Side-chain requirements of a minibinder against O-acetyl-ADP-ribose deacetylase

The site addressed on O-acetyl-ADP-ribose deacetylase posed a problem of mixed chemistry. It consisted mostly of loops, in which small polar residues and glycines lay close to aliphatic and aromatic side chains. Any binder that covers such a surface displaces water from polar and nonpolar groups alike, and must compensate for the hydrogen bonds lost in doing so.

The target sequence was: MTTLRAIQGDITQLNVDAIVNAANSSLLGGSGVNGAIHRAAGPELLQECRALGGCPTGQARLTRGYRLPARYVIHAVGPVWQGGTQDEAKLLASCYRESLALAARQQLASIAFPCISTGIFGYPPEQAVKVSIAAVRHYLRTPCSLREVIFCCFSAGDLALYRTALARPE

The starting design, a minibinder of 69 residues, was: DSPPERDEIVELLFNFVRREFGIKLSRAKTRAVYEHLRRNGVSPDEARRLAVNGDNRDELEQIAEANPR

Modelled complex:
């Protein structure tokens, strides 16, 4: 019942119940999509994030969306790529699982994910796409409130990877 | 990058990490951070900008923590 789709776009503009932030473990903002989300949400987002006191790799935390069209932000902390031998795939999958669990607990109908860990953290995009889609499909085998999951890609290259991987049956 | 260019950027990263975190990282660990960035498509010029840009402090710290030596 849940639709999965990929788009190229600006995640900060999406009118969904939650967007996921590719956060670092401090939760205090940064560069890339993390910086864009904080800029678009406004300064109250940073205040709420400070109160959370950080977040370990592989976990996620929920905050309000403030000035974003989205109602909530889910801050997921992906792994730094270390060659694939330090459980990076499990940690990345955990980011997706934990984010979906937070959204389902809030009875949300829609969630959008960026490409987690594929920026300066260095996760190879071809591998990350497979991990992310597999984690989302696995979670959704159990019924929940979610009706739409969007993979929101910054680049056309990432979009092509997601569309190719989504075309493969589960 | 050339060895002198690499050494310059590593020194910039080293000074940034010390200044921002109050922690003495070895130059070997700082070089490992630079090599991580280069493997992931960050040009030498972009690495210089990351070394002086406060917005990516926490990302650089996480990369350094992932490279214990």
């Amino acid at each position: 019942m849940t639709t999965l789709r990929a788009i190229q776009g600006d995640i900060t503009q999406l009118n969904v119940d939650a967007i996921v932030n590719a956060a670092n473990s401090s939760l205090l903002g940064g560069s890339g999509v993390n910086g864009a989300i904080h800029r678009a949400a406004g300064p109250e987002l940073l205040q709420e994030c400070r109160a959370l006191g950080g977040c370990p790799t592989g976990q996620a935390r929920l905050t309000r969306g403030y000035r974003l069209p989205a109602r909530y932000v889910i801050h997921a902390v992906g792994p730094v790529w270390q060659g694939g031998t330090q459980d990076e795939a499990k940690l990345l999958a955990s980011c997706y699982r934990e984010s979906l669990a937070l959204a389902a607990r809030q009875q949300l109908a829609s969630i959008a994910f960026p490409c987690i860990s594929t920026g300066i953290f260095g996760y190879p995009p071809e591998q990350a796409v497979k991990v992310s889609i597999a984690a989302v499909r696995h979670y959704l085998r159990t019924p929940c409130s979610l009706r739409e999951v969007i993979f929101c890609c910054f680049s056309a290259g990432d979009l092509a990877l997601y569309r190719t991987a989504l075309a493969r049956p589960e | 990058d050339s060895p002198p260019e690499r050494d310059e950027i590593v020194e910039l990263l080293f000074n940034f990490v010390r200044r921002e975190f109050g922690i003495k990282l070895s130059r070997a660990k700082t070089r490992a951070v630079y090599e991580h960035l280069r493997r992931n498509g960050v040009s030498p010029d972009e690495a210089r900008r990351l070394a002086v840009n406060g917005d990516n402090r926490d990302e650089l710290e996480q990369i350094a923590e992932a490279n214990p030596r």

Each trial introduced one or more mutations into the parent sequence, meaning the best binder design up to that point. All structures, and all judgements of whether binding rose, fell or held, came from computation rather than measurement.

Trial 1. Versus the parent sequence, the aspartate 58 to leucine variant was predicted to be the weaker binder. The mutation replaced a carboxylate on the binder's fourth helix with a branched hydrocarbon. Neither design could be placed reliably on the target, so no contacts explained the difference.

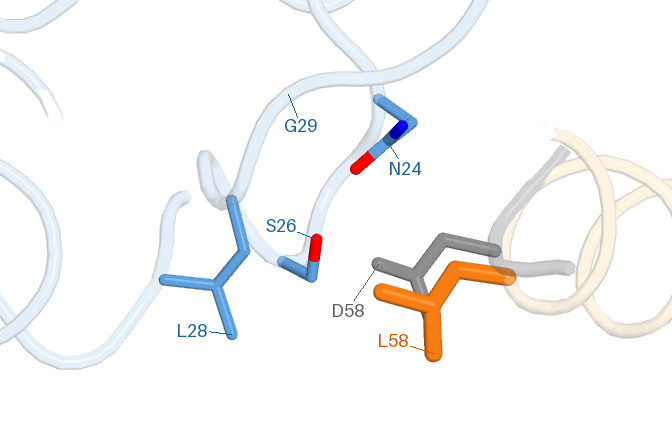
Binder aspartate 58 (gray) to leucine (orange), with target residues Asn24, Ser26, Leu28 and Gly29 in blue. These views use one predicted model apiece and draw its polar contacts as dashes; some don't hold up in repeat predictions, and the text doesn't count them.

Trial 2. With alanine 66 to leucine, predicted binding weakened. This enlarged a small nonpolar side chain near the end of the fourth helix. Crowding was a possible cause, but there was no dependable model of the complex to confirm it.

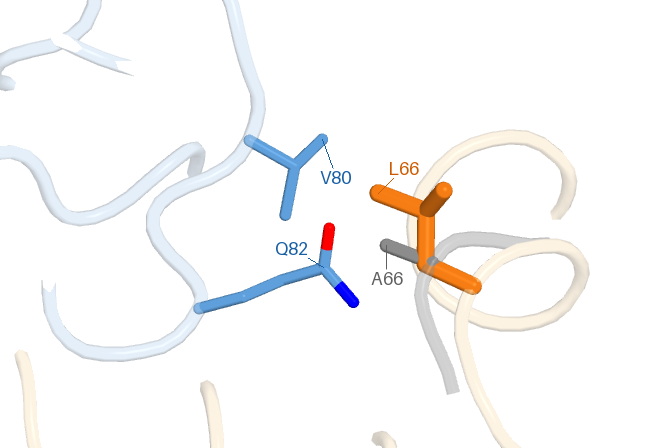
Binder alanine 66 to leucine, with target Val80 and Gln82.

Trial 3. The glutamine 62 to leucine variant showed reduced computed binding. Leucine removed an amide able to donate and accept hydrogen bonds from the fourth helix, although the binding geometry was too uncertain to identify any lost partner.

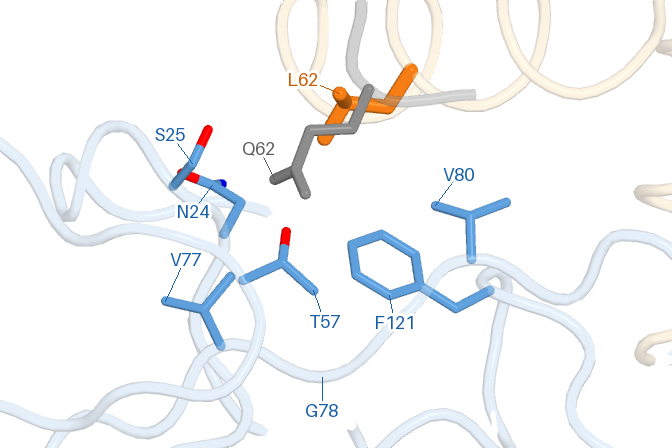
Binder glutamine 62 to leucine, with target residues including Ser25, Thr57 and Phe121.

Trial 4. Modelled binding by the glutamate 59 to glutamine variant trailed that of the parent sequence. The mutation neutralised this fourth-helix side chain while preserving its length. Neither complex was well defined, and the result suggested only that removing the charge was no help in itself.

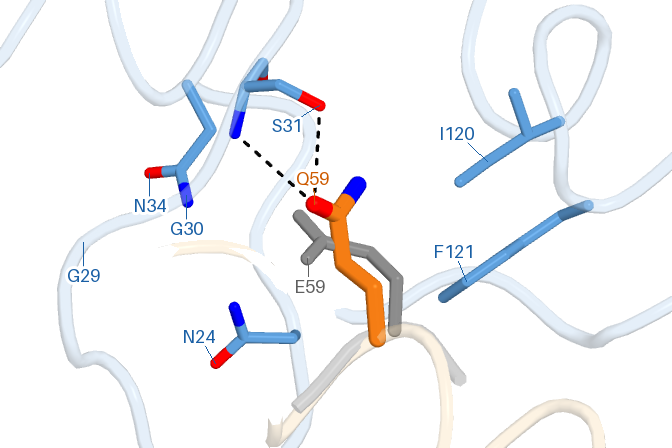
Binder glutamate 59 to glutamine, with target residues including Asn24, Ser31 and Ile120.

Trial 5. When leucine 37 to tyrosine and alanine 66 to glutamine were applied together, predicted binding went down. Both introduced larger, more polar side chains, on the second and fourth helices respectively. No trustworthy contacts were available, and the loss could not be assigned to either mutation.

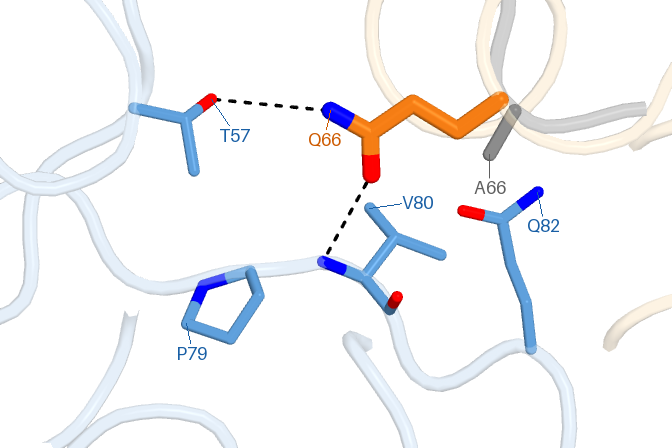
Binder alanine 66 to glutamine, with target Thr57, Pro79, Val80 and Gln82.

Trial 6. The variant combining histidine 36 to tryptophan with isoleucine 63 to leucine was expected to bind less tightly than the parent sequence. One mutation enlarged a ring on the second helix, and the other moved a side-chain branch point on the fourth. The binder's placement remained unresolved, leaving the cause unclear, and the starting design was still the parent sequence.

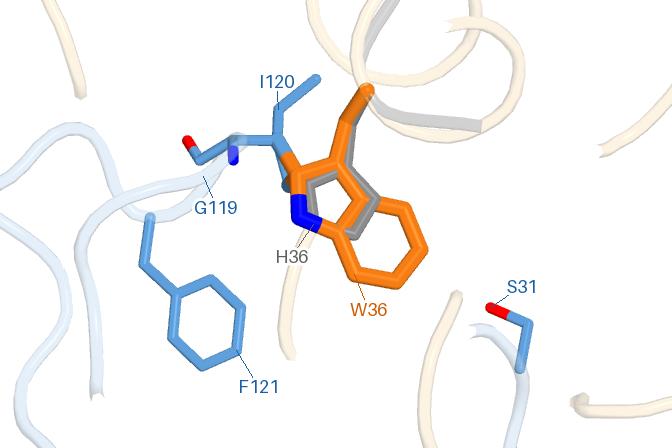
Binder histidine 36 to tryptophan, with the earlier binder superposed on the variant's pose beside target Ser31, Gly119, Ile120 and Phe121.

Trial 7. Versus the parent sequence, the glutamate 59 to aspartate variant was predicted to be the stronger binder. Whereas the Glu59 design had no reliable position on the target, this variant did: Asp59 hydrogen-bonded to target Asn24 and to the side chain and backbone of Ser31, and rested against target Ile120. Aspartate is one methylene shorter than glutamate or glutamine, so its reach plausibly suited these loops better. The mutation was carried forward.

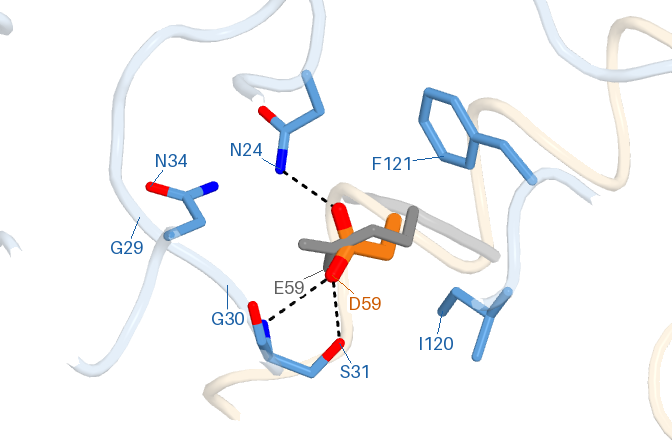
Binder glutamate 59 to aspartate, with target residues including Asn24, Ser31 and Ile120.

Trial 8. With leucine 37 to aspartate and isoleucine 63 to glutamine, predicted binding weakened greatly. In the parent sequence, Leu37 lay against target Ile120, while Ile63 covered target Val80, Ile120 and Phe121. The variant lost its defined placement, probably because polar groups are costly to bury against a hydrophobic patch, though the share due to each mutation was unknown.

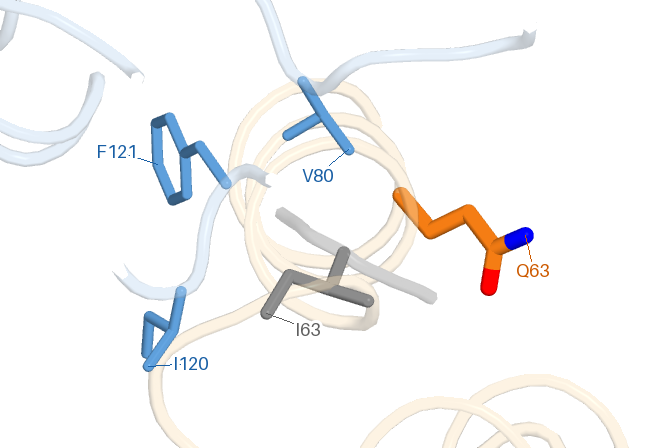
Binder isoleucine 63 to glutamine, with the variant superposed on the earlier design's pose beside target Val80, Ile120 and Phe121.

Trial 9. The variant carrying asparagine 56 to glutamate and isoleucine 63 to valine showed sharply reduced computed binding. Asn56, in a binder loop, had grazed target Gly30 and Ser31, and Ile63 had occupied the hydrophobic patch. The variant could not be positioned with confidence. A longer, charged loop residue and a smaller nonpolar one may both have contributed.

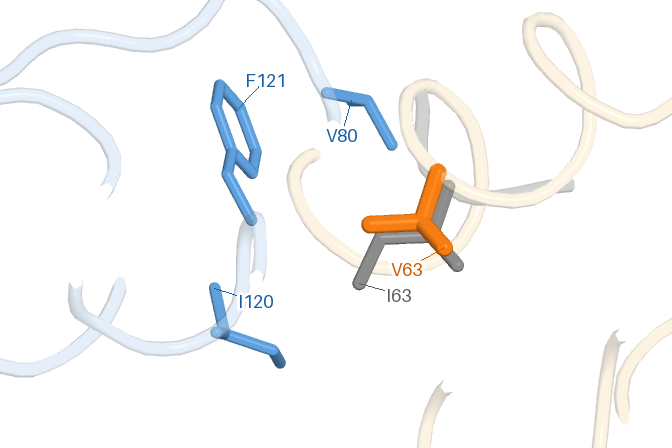
Binder isoleucine 63 to valine, with target Val80, Ile120 and Phe121.

Trial 10. Modelled binding by the variant with aspartate 59 to phenylalanine and glutamine 62 to histidine fell far behind that of the parent sequence. Gln62 had hydrogen-bonded to target Thr57 and to the side chain and backbone of Ser25, while lying against target Asn24 and Phe121. Phenylalanine could not reproduce the hydrogen bonds of Asp59, and histidine differs from glutamine in reach and flexibility. No credible complex remained, consistent with disruption of either or both polar anchors.

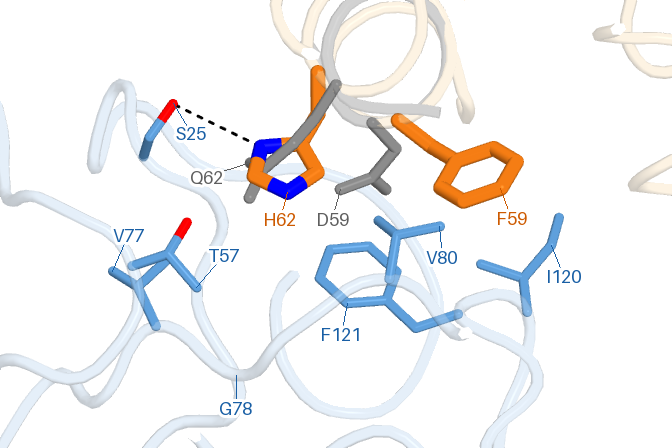
Binder glutamine 62 to histidine and aspartate 59 to phenylalanine, with target residues including Ser25, Thr57, Ile120 and Phe121.

Trial 11. When valine 42 to glutamate and aspartate 55 to glycine were applied, predicted binding stayed about level. Both lay in binder loops. Val42 had brushed target Ile120, whereas Glu42 made no persistent contact, and position 55 exchanged marginal contact with target Gly29 and Gly30 for marginal contact with Ser31. Binder Asn56 also settled against target Gly30. These shifts were apparently minor or offset one another, and the parent sequence was retained.

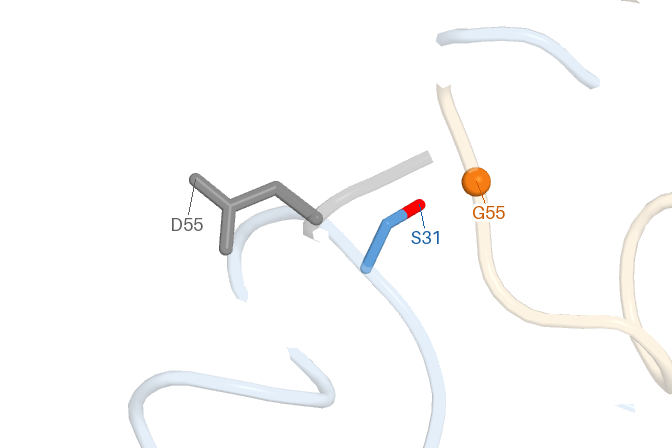
Binder aspartate 55 to glycine, with the earlier binder superposed on the variant's pose beside target Ser31.

Trial 12. The variant combining aspartate 58 to serine with alanine 66 to histidine was expected to bind less tightly than the parent sequence. Asp58 had leaned on target Ser26 and hydrogen-bonded to it. Ala66 had fitted against target Val80 and Gln82, with its own backbone hydrogen-bonded to the latter. The variant's contacts were uncertain, but every larger residue tried at position 66 had accompanied a loss, suggesting limited room there.

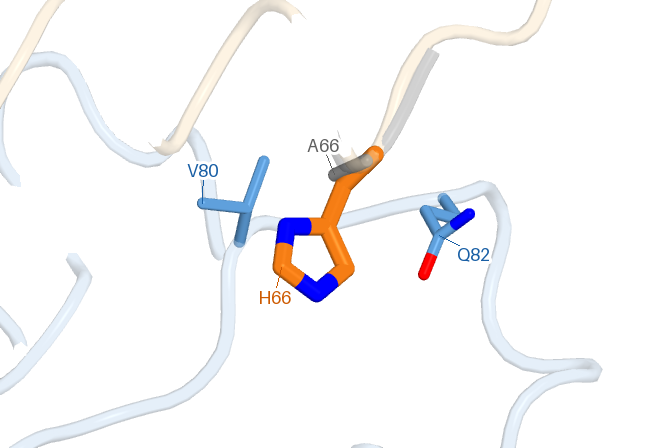
Binder alanine 66 to histidine, with target Val80 and Gln82.

Trial 13. Versus the parent sequence, the glutamine 62 to glycine variant was predicted to be much the weaker binder. The mutation deleted the side chain that had linked target Ser25 and Thr57 and contacted Asn24 and Phe121, and the binder no longer adopted a clear orientation. This single mutation isolated the importance of Gln62, although glycine may also have destabilised the helix.

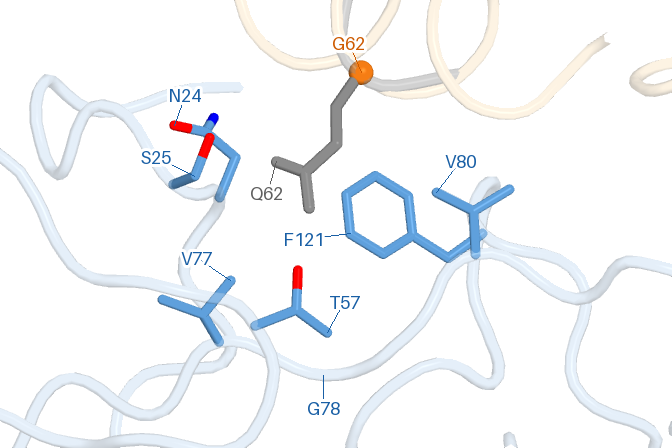
Binder glutamine 62 to glycine, with target residues including Asn24, Ser25, Thr57 and Phe121.

Trial 14. With isoleucine 63 to valine alone, predicted binding weakened. Valine, smaller by one carbon, still met target Val80 and Phe121 but no longer reached Ile120, and a new hydrogen bond from binder Asn56 to target Ser31 evidently did not compensate. The loss was milder than in trial 9, implying that Glu56 had added to the penalty there.

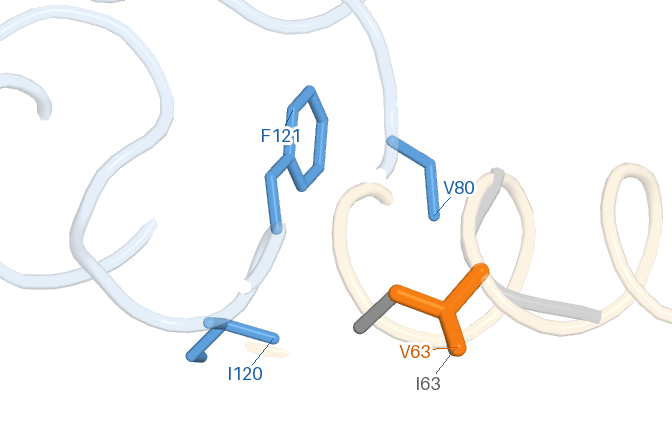
Binder isoleucine 63 to valine, with target Val80, Ile120 and Phe121.

Trial 15. The variant carrying asparagine 56 to leucine and aspartate 58 to threonine showed reduced computed binding. Asn56 had skirted target Gly30 and Ser31, and Asp58 had engaged target Ser26, but their replacements could not be located reliably. Leucine may have suited this polar surface poorly, and β-branched threonine is often unfavourable in helices. The trial did not separate these possibilities.

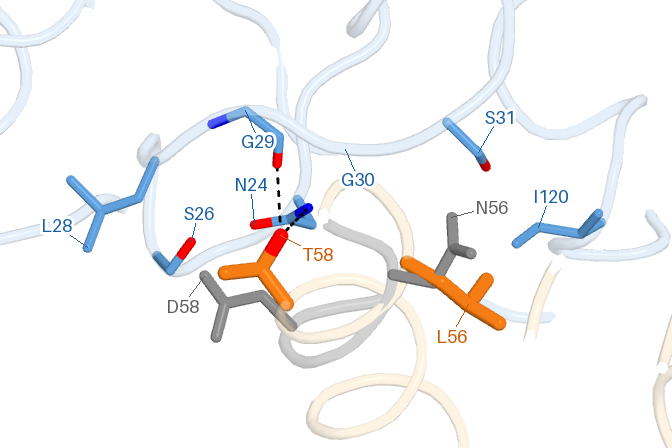
Binder aspartate 58 to threonine and asparagine 56 to leucine, with target residues including Ser26, Gly30 and Ser31.

Trial 16. Modelled binding by the aspartate 58 to glycine variant surpassed that of the parent sequence. Gly58 gave up the hydrogen bond to target Ser26 and made only glancing contact with that residue and Asn24. Elsewhere, binder Val42 closed onto target Ile120, while binder Gln62 traded its hydrogen bond to the target's Ser25 side chain for one to the Gly78 backbone and gained contact with Val80. Removing the side chain may have let the helix seat more favourably, as leucine, serine and threonine presumably had not. The mutation was carried forward.

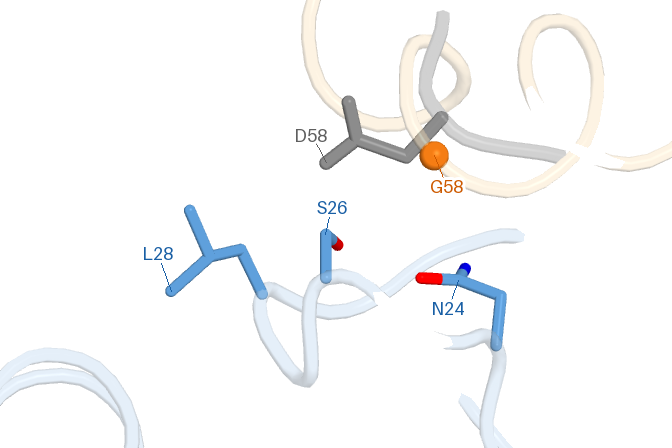
Binder aspartate 58 to glycine, with target Asn24, Ser26 and Leu28.

Trial 17. When leucine 50 to methionine and asparagine 67 to tyrosine were applied, predicted binding went up greatly. On the third helix, Leu50 had lightly touched target Ser31, whereas Met50 lightly touched target Ile120. In the loop after the fourth helix, Asn67 had lacked a steady partner, but Tyr67 lay against target Gln82. Binder Asn40 also shifted from target Gly122 to Ile120, and binder Asn56 fitted more closely against target Gly30 and Ser31. The broad tyrosine ring plausibly extended the interface, but neither mutation was tested alone. Both were kept.

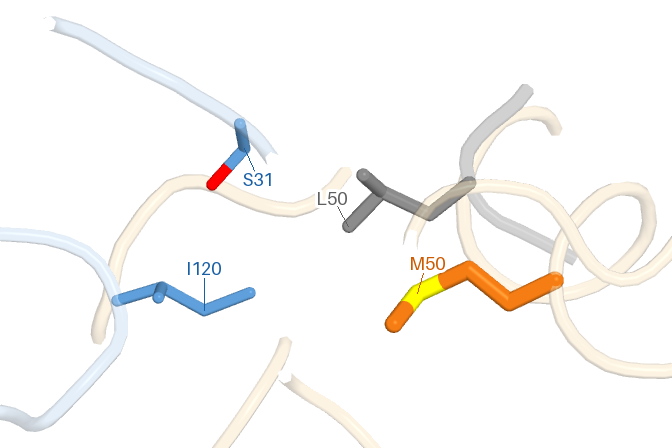
Binder leucine 50 to methionine, with target Ser31 and Ile120.

The best design of the series was that of trial 17, which differed from the start by Met50, Gly58, Asp59 and Tyr67. Its interface was modelled with confidence, and its predicted binding far exceeded that of the starting design.

Its sequence was: DSPPERDEIVELLFNFVRREFGIKLSRAKTRAVYEHLRRNGVSPDEARRMAVNGDNRGDLEQIAEAYPR

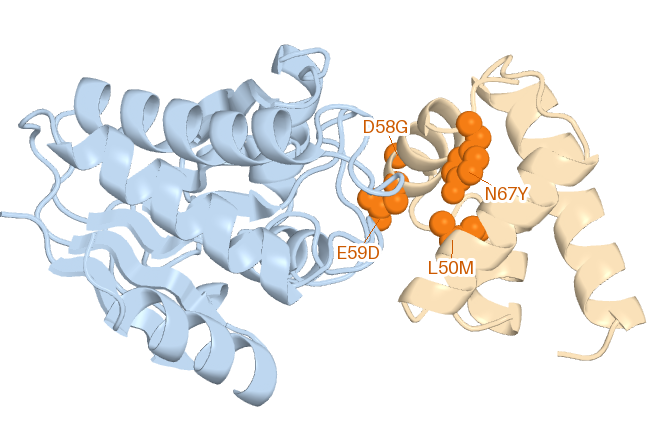
The final complex, with the target in pale blue, the binder in pale orange and the side chains that differ from the start as orange spheres.

Taken together, the predictions favoured a binder whose fourth helix served both the polar and the nonpolar parts of the site. Position 59 called for a short carboxylate to hydrogen-bond with target Asn24 and Ser31. Position 62 called for the longer amide of glutamine, which reached target Thr57 and the backbone of Ser25 and Gly78. At position 63, isoleucine spanned target Val80, Ile120 and Phe121. On either side of these anchors, small residues were preferred: glycine at 58, and alanine at 66 against target Val80 and Gln82.

Around this core, the favoured design enclosed target Ile120 with binder Leu37, Asn40 and Val42, while binder His36 hydrogen-bonded to its backbone. Binder Asn56 lay along target Gly30 and Ser31 and hydrogen-bonded to the Ser31 backbone. Tyrosine at 67 and methionine at 50 were supported as a pair.

The predictions disfavoured longer side chains at 59, loss of the amide at 62, a smaller side chain at 63, and bulk at 58 or 66. On the less certain evidence of paired mutations, they also argued against polar residues at 37 and 63, and against glutamate or leucine at 56.